The target is small ribosomal subunit protein uS11, from Bacteria candidate phyla.

Target sequence: MQRLISPRLYITASYNNTSVTLTDSKGNVIAWCTSGSLGFKGPKKATPFAASKVVETLLEKIGGIELDSVSVFVQGVGSGRDSALRAFASKGIDIRSLHDITPIPHNGCRPRKARRV

Starting minibinder sequence: QNYSFLLESDEHLIYVRVIKNGEIRVLTLRPRLGEMIFDGEKIEQKGEGDIPKKDTIELLKKLYEARKDKKKIEKVIKEFMKKYNLKLVKEHEN

Computed backbone of the complex, before any changes:
């Protein structure tokens, strides 16, 4: 029996793909899955259904490895992110923490400076 | 014993983690990511979430006081679910 203590789950969602990667506490990749690797094409790669299948396939790939106190790291926005999170959370695996690692522009000031509506 | 609850409505997906001898953590997973943590002394927040902050703080404090009694935890969770029309998707005990 294998058990991972404090593993990390990375969910990256974009409008054209959903990617999920599982690492150990040191960041070494244990398994990964993307909607593209499952054969979804075009806009369907970012759908809720594709995202759920990505998470399910990842968990199948790790077989009987027990995940304890998973830290979840999320990058991006959209329904694929939401569906991957729900699919993972619904498996009864303990989620220790949630981190939004979506990059933020350093200046922070983009087209909004002149905008009024 | 540690407990977690995945709660869902049309608008929200919320994950609640109760650690018997530690902290209470409420994660908003949809629509906007948020995290609020109470360790018995201070409350920390990351992100905004979409549940009113006042109600989330109340939930955290009630769960902290109830953390050693599963029946009390369940009562607090059920009251919160009723207020926000949430359904229990998954309960886990570890």
């Amino acid at each position: 029996m294998q058990r991972l203590i404090s593993p990390r789950l990375y969910i990256t969602a974009s409008y054209n793909n959903t990617s999920v990667t599982l690492t150990d506490s040191k960041g070494n990749v244990i398994a990964w899955c993307t909607s593209g690797s499952l054969g979804f094409k075009g806009p369907k790669k970012a759908t809720p259904f594709a995202a759920s299948k990505v998470v399910e396939t990842l968990l199948e790939k790790i077989g009987g490895i027990e995940l304890d106190s998973v830290s979840v790291f999320v990058q991006g926005v959209g329904s694929g992110r939401d569906s991957a999170l729900r699919a993972f959370a619904s498996k009864g695996i303990d989620i220790r923490s949630l981190h939004d690692i979506t990059p933020i522009p350093h200046n922070g000031c983009r087209p909004r400076k002149a905008r009024r509506v | 014993q540690n407990y977690s609850f995945l709660l869902e409505s049309d608008e929200h997906l919320i994950y609640v983690r109760v650690i018997k001898n530690g902290e209470i953590r409420v994660l908003t997973l949809r629509p906007r990511l948020g995290e609020m943590i109470f360790d018995g002394e201070k409350i920390e927040q990351k992100g905004e979430g979409d549940i009113p902050k006042k109600d989330t703080i109340e939930l955290l404090k009630k769960l902290y006081e109830a953390r050693k009694d599963k029946k009390k935890i369940e009562k607090v969770i059920k009251e919160f679910m009723k207020k926000y029309n949430l359904k229990l998707v998954k309960e886990h005990e570890n």

All structures and binding outcomes here are computed rather than measured.

The first step puts histidine in place of the binder's Arg17, asparagine in place of Arg25 and isoleucine in place of Glu35. Both arginines lie against the target's Arg96, Arg17 forms a salt bridge with target Asp94, and Glu35 only grazes the surface. Introduce these edits and what you get is a predicted decline in binding. Asn25 finds the backbone of target Ile95, but His17 cannot keep the salt bridge, which may be part of the cost. The starting design remains the current lead.

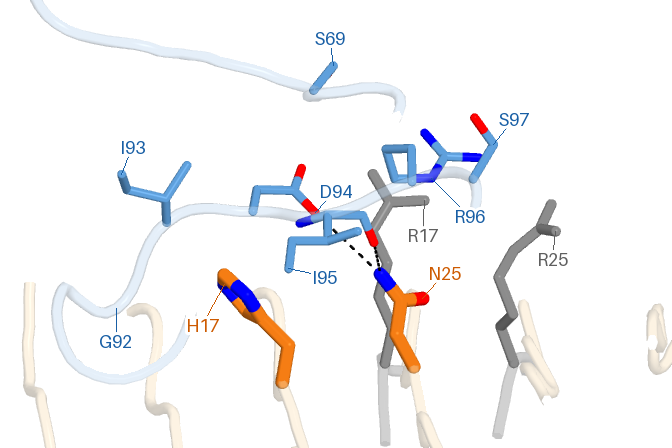
Histidine in place of Arg17 and asparagine in place of Arg25 near target Asp94 to Arg96, with old side chains gray, new ones orange and target residues blue. Dashes in these pictures mark polar contacts in a single prediction; the discussion ignores those that don't recur across predictions.

Next comes glutamate in place of Ile19, which has no steady contact, and asparagine in place of Thr28, which brushes target Leu98. If I had to sum up the prediction in a word, it'd be better. Asn28 still only brushes the leucine, and Glu19 sits near the like charge of target Asp94, so neither obviously helps. The gain may be indirect: binder Arg25 now pairs with that aspartate, and binder Leu29 meets target Leu98. Both edits carry forward.

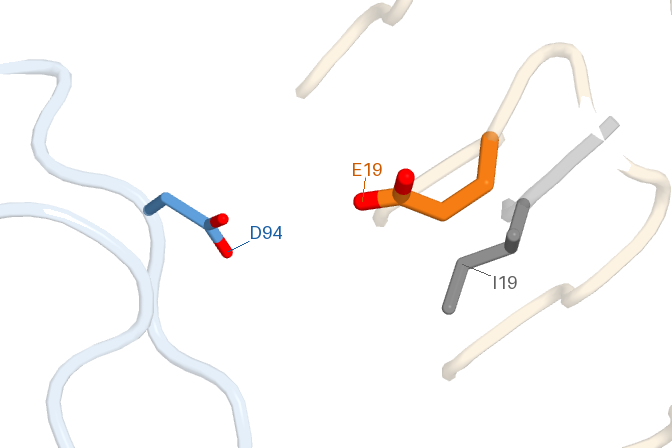
Glutamate in place of Ile19, beside target Asp94.

Valine then goes in place of Asn28, at the edge of target Leu98, and leucine in place of His92, which rests on target Gly92. The modelled complex binds far less tightly than the current lead, and the edits are dropped. Leu92 still touches the glycine, but Val28 makes no steady contact, and binder Arg25 loses its bonds to target Asp94 and Ile95, a plausible source of the loss.

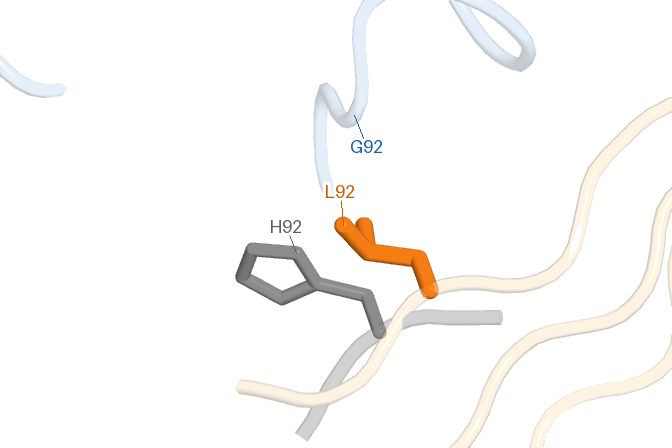
Leucine in place of His92, beside target Gly92.

The next step has lysine in place of Asp10, isoleucine in place of Glu35 and glutamate in place of Lys46. Asp10 has no steady partner, the other two hydrogen-bond to the backbone of target Leu98, and Lys46 also bonds to target His99. Bearing these substitutions, the binder is predicted to bind more strongly, and it becomes the current lead. Glu46 keeps the histidine bond, Ile35 skims the surface and Lys10 stays clear. With both backbone bonds gone, the contacts don't explain the gain.

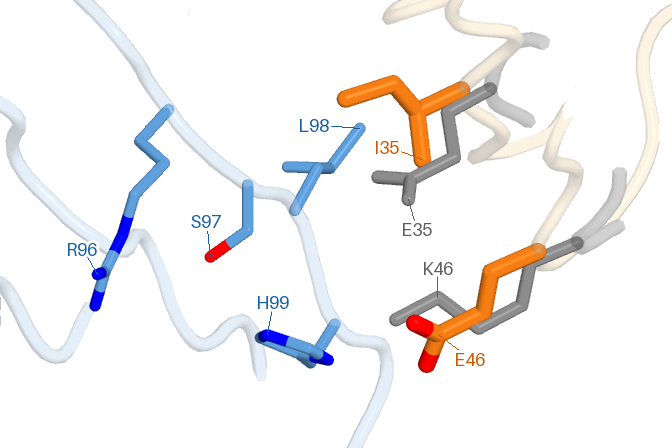
Isoleucine in place of Glu35 and glutamate in place of Lys46, along target Arg96 to His99.

Now consider leucine in place of Arg25 and histidine in place of Ile37. On the target, Arg25 pairs with Asp94, bonds to the Ile95 backbone and lies along Arg96, which Ile37 just reaches. From what the model says, these edits likely diminish binding severely, so they are discarded. No reliable bound arrangement emerges, though leucine clearly lacks the chemistry for arginine's polar bonds.

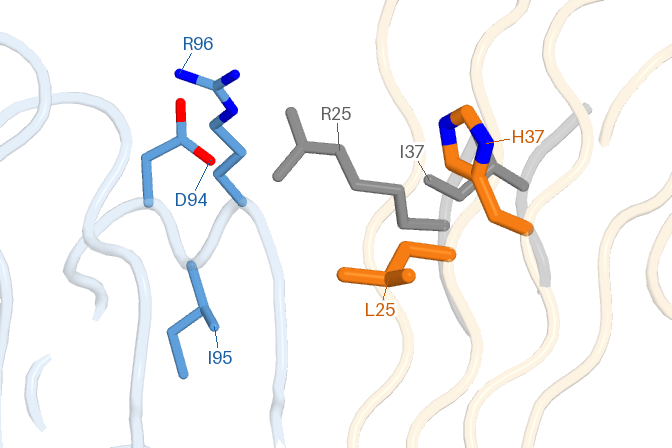
Leucine in place of Arg25 and histidine in place of Ile37, with target Asp94 to Arg96.

Glutamine in place of Tyr15 comes with valine in place of Asn28 and alanine in place of Leu33. Tyr15 bonds to the target's backbone at Ile93 and Ile95, Asn28 is peripheral, and Leu33 nestles among target Val74, Arg81, Leu98 and Asp100. Make these edits and you get a steep predicted decline, so the current lead stands. The binder cannot be placed with confidence, perhaps because it has lost both the tyrosine's reach and the leucine's bulk.

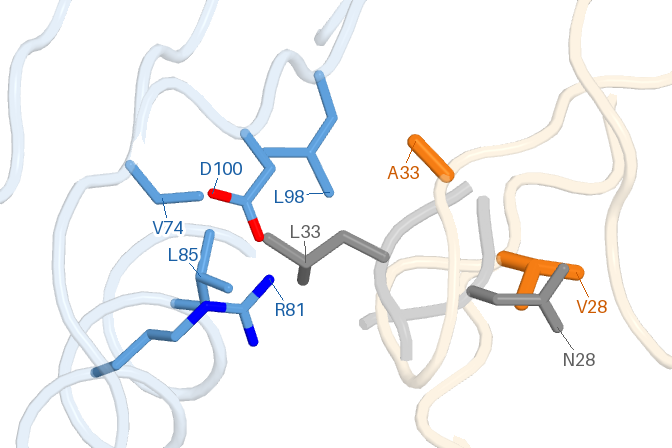
Alanine in place of Leu33 and valine in place of Asn28, with target Val74, Arg81 and Leu98.

Another step puts glutamine in place of Glu8, glutamate in place of Leu13 and phenylalanine in place of Arg25. The first two residues contact target Arg86, Glu8 through a salt bridge, while Arg25 holds target Asp94. The prediction, in short, is much worse, and nothing is kept. There is no trustworthy complex to inspect, but removing charged partners for both target residues is a reasonable suspect.

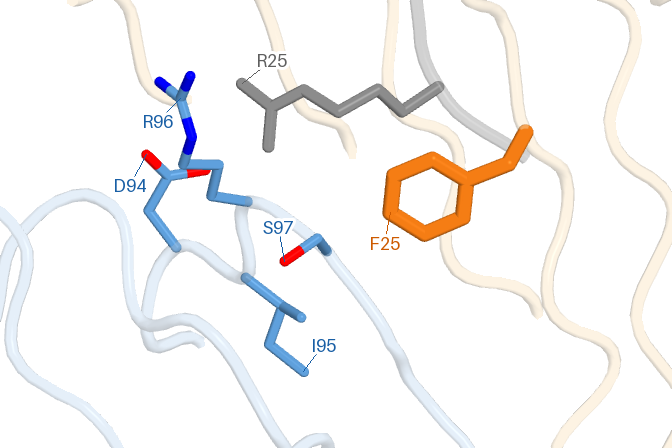
Phenylalanine in place of Arg25, with target Asp94 to Ser97.

Then comes tryptophan in place of Leu27, which leans on target Ile95, and isoleucine in place of Leu33, seated by target Val74 and Arg81. This complex is expected to hold far less tightly than the current lead, which stays. Trp27 spreads along target Ile95 to Leu98, but binder Tyr15 loses its bond to that isoleucine, and Ile33 keeps only target Leu98. Shape seems to matter here beyond simple hydrophobicity.

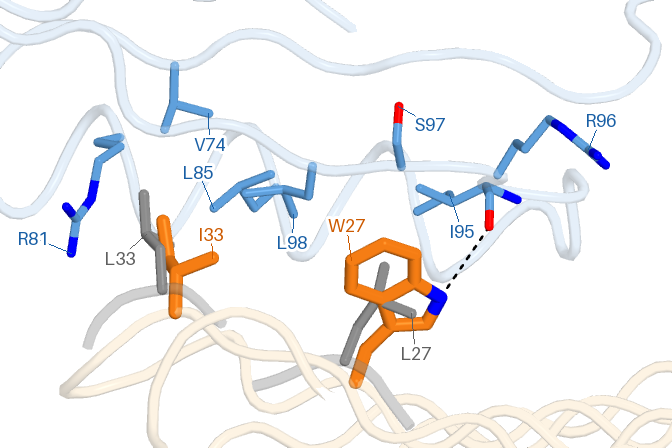
Isoleucine in place of Leu33 and tryptophan in place of Leu27, with target Val74, Arg81 and Ile95 to Leu98.

Glutamine in place of Pro31 is paired with tyrosine in place of Gly34. The proline's backbone bonds to target Arg81, and the glycine hardly reaches target Leu98. With these substitutions the binder is predicted to bind less strongly, and both are dropped. Tyr34 gains a backbone bond to that leucine, but Gln31 lets go of the arginine and binder Leu33 leaves target Val74, losses that may outweigh it.

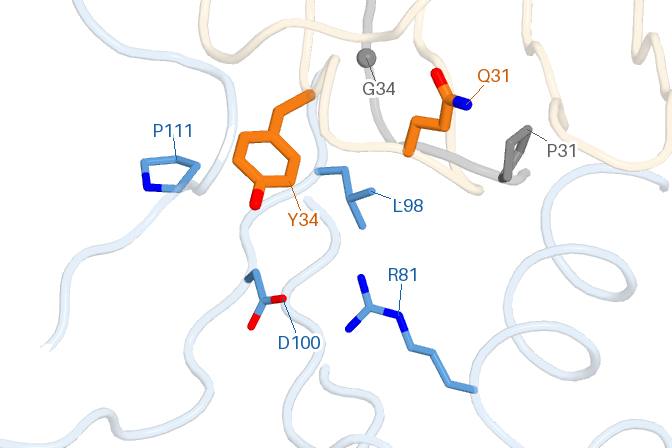
Tyrosine in place of Gly34 and glutamine in place of Pro31, with target Arg81, Leu98 and Asp100.

The next step has alanine in place of Leu27, against target Ile95, and phenylalanine in place of Leu33, against the target patch around Val74. The model suggests that binding falls sharply, leaving the current lead unchanged. The binder shifts, Ala27 scarcely touches anything, Phe33 lies on target His99 and Asp100, and the backbone bond to target Arg81 disappears. Alanine may be too small, or the ring a poor fit, or both.

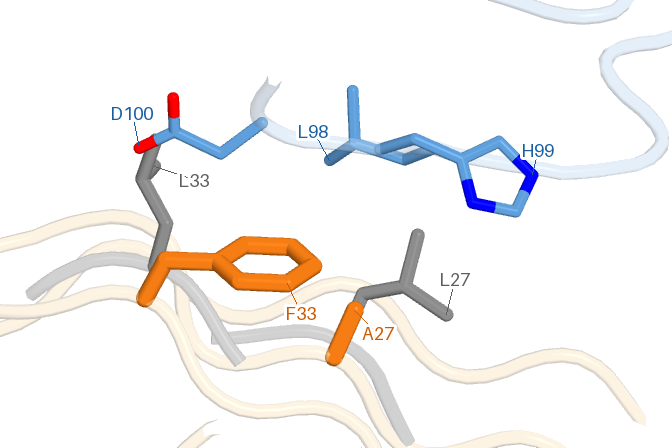
Phenylalanine in place of Leu33 and alanine in place of Leu27 near target Leu98 to Asp100, with the old binder laid onto the new pose.

Tyrosine now goes in place of Ser4, phenylalanine in place of Glu8 and serine in place of Glu46. On the target, these residues respectively graze Gly92, pair with Arg86 and bond to His99. Introduce the three and you get a large computed decline, so none stays. Tyr4 settles on the glycine, but Phe8 has no steady contact and Ser46 only a faint one. The lost polar interactions probably contribute.

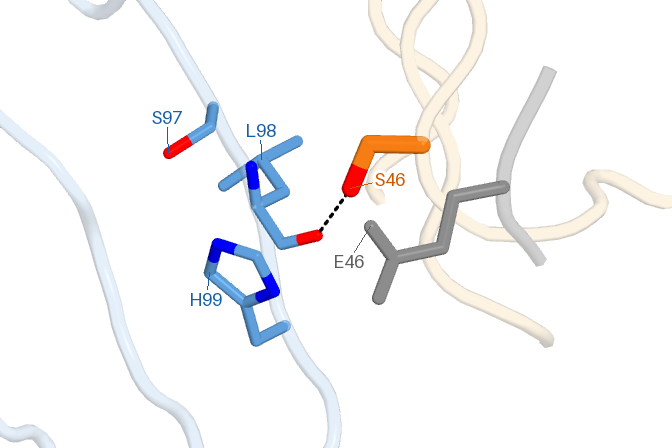
Serine in place of Glu46, near target Ser97 to His99.

Next is glycine in place of both Gln1, which has no steady contact, and Pro31, whose backbone bonds to target Arg81. In a word, the prediction is better, and this becomes the current lead. Gly31 keeps that bond, binder Arg30 gains a salt bridge to target Asp82, and binder Glu46 settles against target His99. A more flexible loop may help. The Gln31 variant made the same salt bridge but lost the backbone bond, so having both may be what counts, although neither glycine is tested alone.

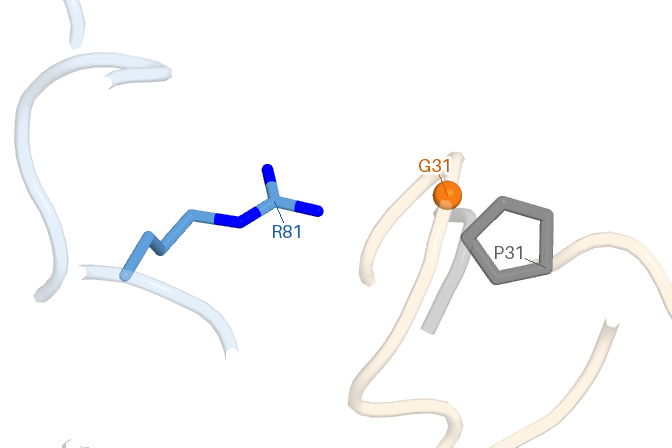
Glycine in place of Pro31, beside target Arg81.

Tyrosine in place of Arg25 arrives with histidine in place of Arg30 and glutamine in place of His92. The arginines pair with target Asp94 and Asp82, and His92 rests on target Lys91 and Gly92. The resulting complex is predicted to be far weaker than the current lead and is set aside. Its geometry is uncertain, but neither arginine replacement carries a dependable positive charge for those aspartates.

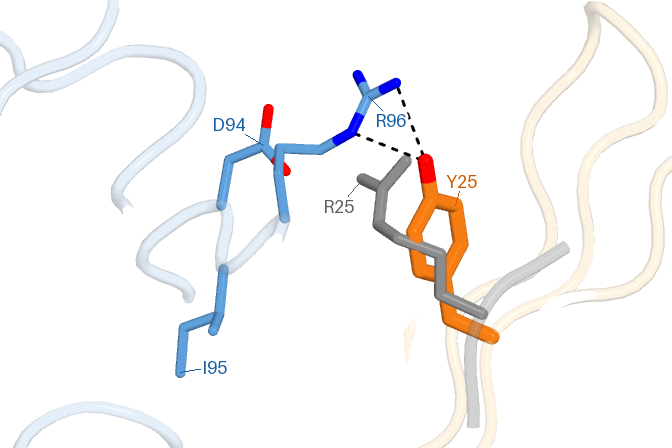
Tyrosine in place of Arg25, with target Asp94 to Arg96.

Lysine then goes in place of Leu27, which covers target Ile95 and Leu98, and tyrosine in place of Ile35, which touches target Ser97. So edited, the binder is expected to bind much less strongly, and the current lead holds. Tyr35 reaches target Leu98, and Lys27 bonds to the backbone of target Ile95 while binder Tyr15 and Arg25 lose their bonds there. The lysine may be displacing them, besides bringing charge onto a nonpolar patch.

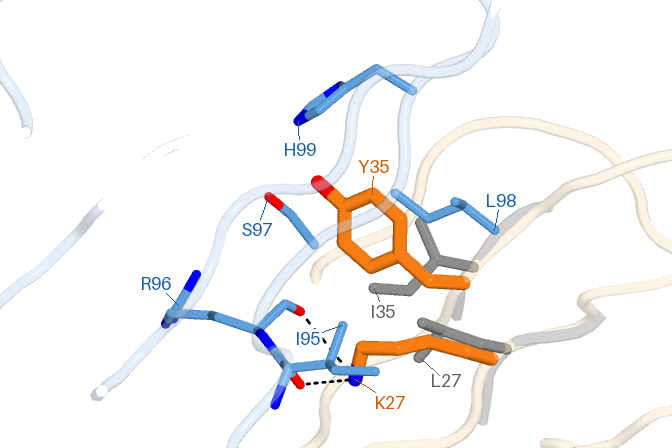
Tyrosine in place of Ile35 and lysine in place of Leu27, along target Ile95 to His99.

Take leucine in place of Tyr15, the partner of the target's Ile93 and Ile95 backbone, with glutamine in place of Leu33, against target Val74, Arg81 and Asp100. Going by the model, binding likely drops a long way, and neither edit is retained. Leu15 makes only glancing contact and has no hydroxyl to offer. Gln33 bonds to target Arg81, but binder Gly31 stops doing so. Either edit could be responsible.

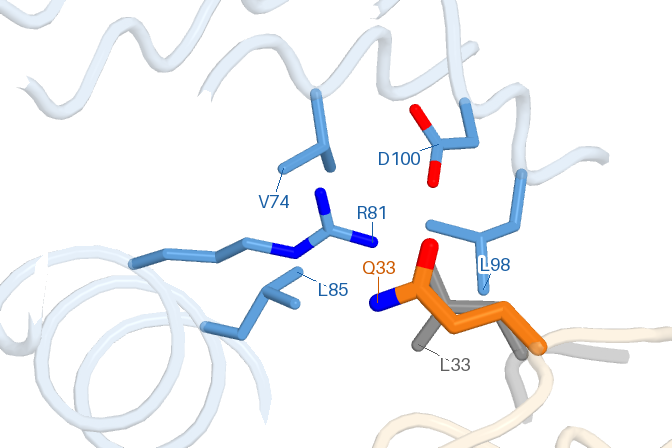
Glutamine in place of Leu33, among target Val74, Arg81, Leu98 and Asp100.

Proline in place of Gly1, lysine in place of Glu11 and glutamate in place of Lys75 all change residues without steady target contacts. Introduce them and you get essentially no predicted shift in binding, so the current lead stays. Some contacts rearrange elsewhere, but the new side chains remain off the interface, presumably why they matter little.

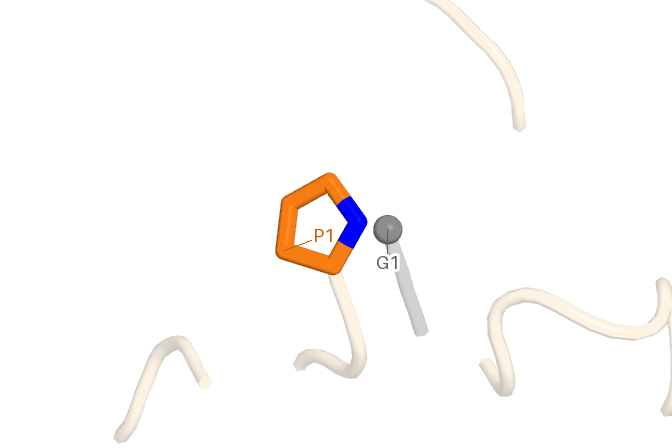
Proline in place of Gly1, with no target residue close enough to draw.

Phenylalanine in place of Tyr15 comes with glutamate in place of Arg25 and tyrosine in place of Asn28. Tyr15 and Arg25 bond to the target's backbone around Ile95, Arg25 also pairs with target Asp94, and Asn28 brushes target Leu98. I'd sum up this prediction as far worse, and the edits are dropped. Tyr28 stays peripheral, Phe15 touches target Gly92 without the hydrogen bonds, and Glu25 faces the aspartate with a like charge. The missing hydroxyl and the repulsion are both plausible causes.

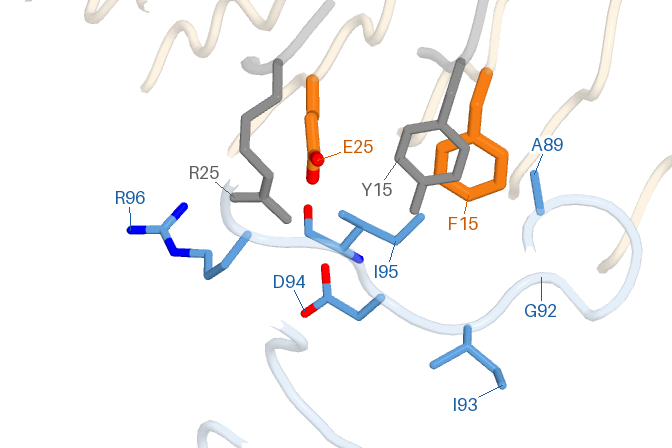
Phenylalanine in place of Tyr15 and glutamate in place of Arg25, near target Gly92 to Arg96.

The best design overall is the one from the double glycine step. It carries Gly1, Lys10, Glu19, Asn28, Gly31, Ile35 and Glu46, and is predicted to bind far better than the start, with a confidently modelled interface.

Final sequence: GNYSFLLESKEHLIYVRVEKNGEIRVLNLRGRLGIMIFDGEKIEQEGEGDIPKKDTIELLKKLYEARKDKKKIEKVIKEFMKKYNLKLVKEHEN

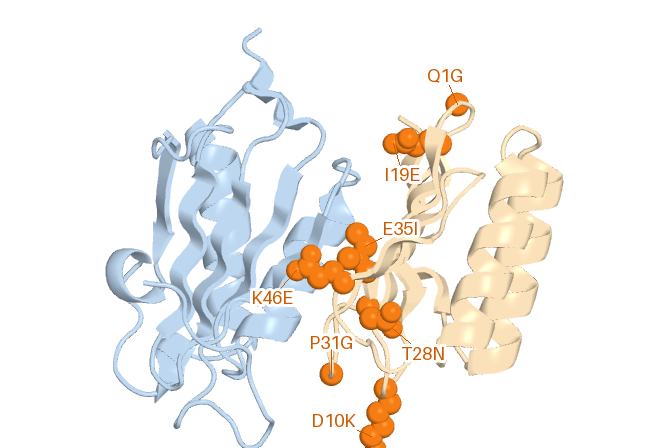
The final complex, with the target pale blue, the binder pale orange and side chains that differ from the start as orange spheres.

The predictions favor a binder that meets the target's backbone at Ile93 and Ile95 with hydrogen bond donors, here Tyr15 and Arg25, and answers the surrounding charges: Arg17 and Arg25 for target Asp94, Arg30 for target Asp82, and Glu8 for target Arg86. They favor leucines at binder positions 27, 29 and 33 over the target's nonpolar Val74, Leu85, Ile95 and Leu98, a glycine at binder position 31 whose backbone reaches target Arg81, and a long polar side chain at position 46 for target His99.

They disfavor replacing the binder's Arg25, Tyr15 or Glu8, and changing the size, branching or polarity of its Leu27 or Leu33, although these edits always come in company, so individual blame is an inference. The predicted gains all come from edits around these side chains that leave them in place.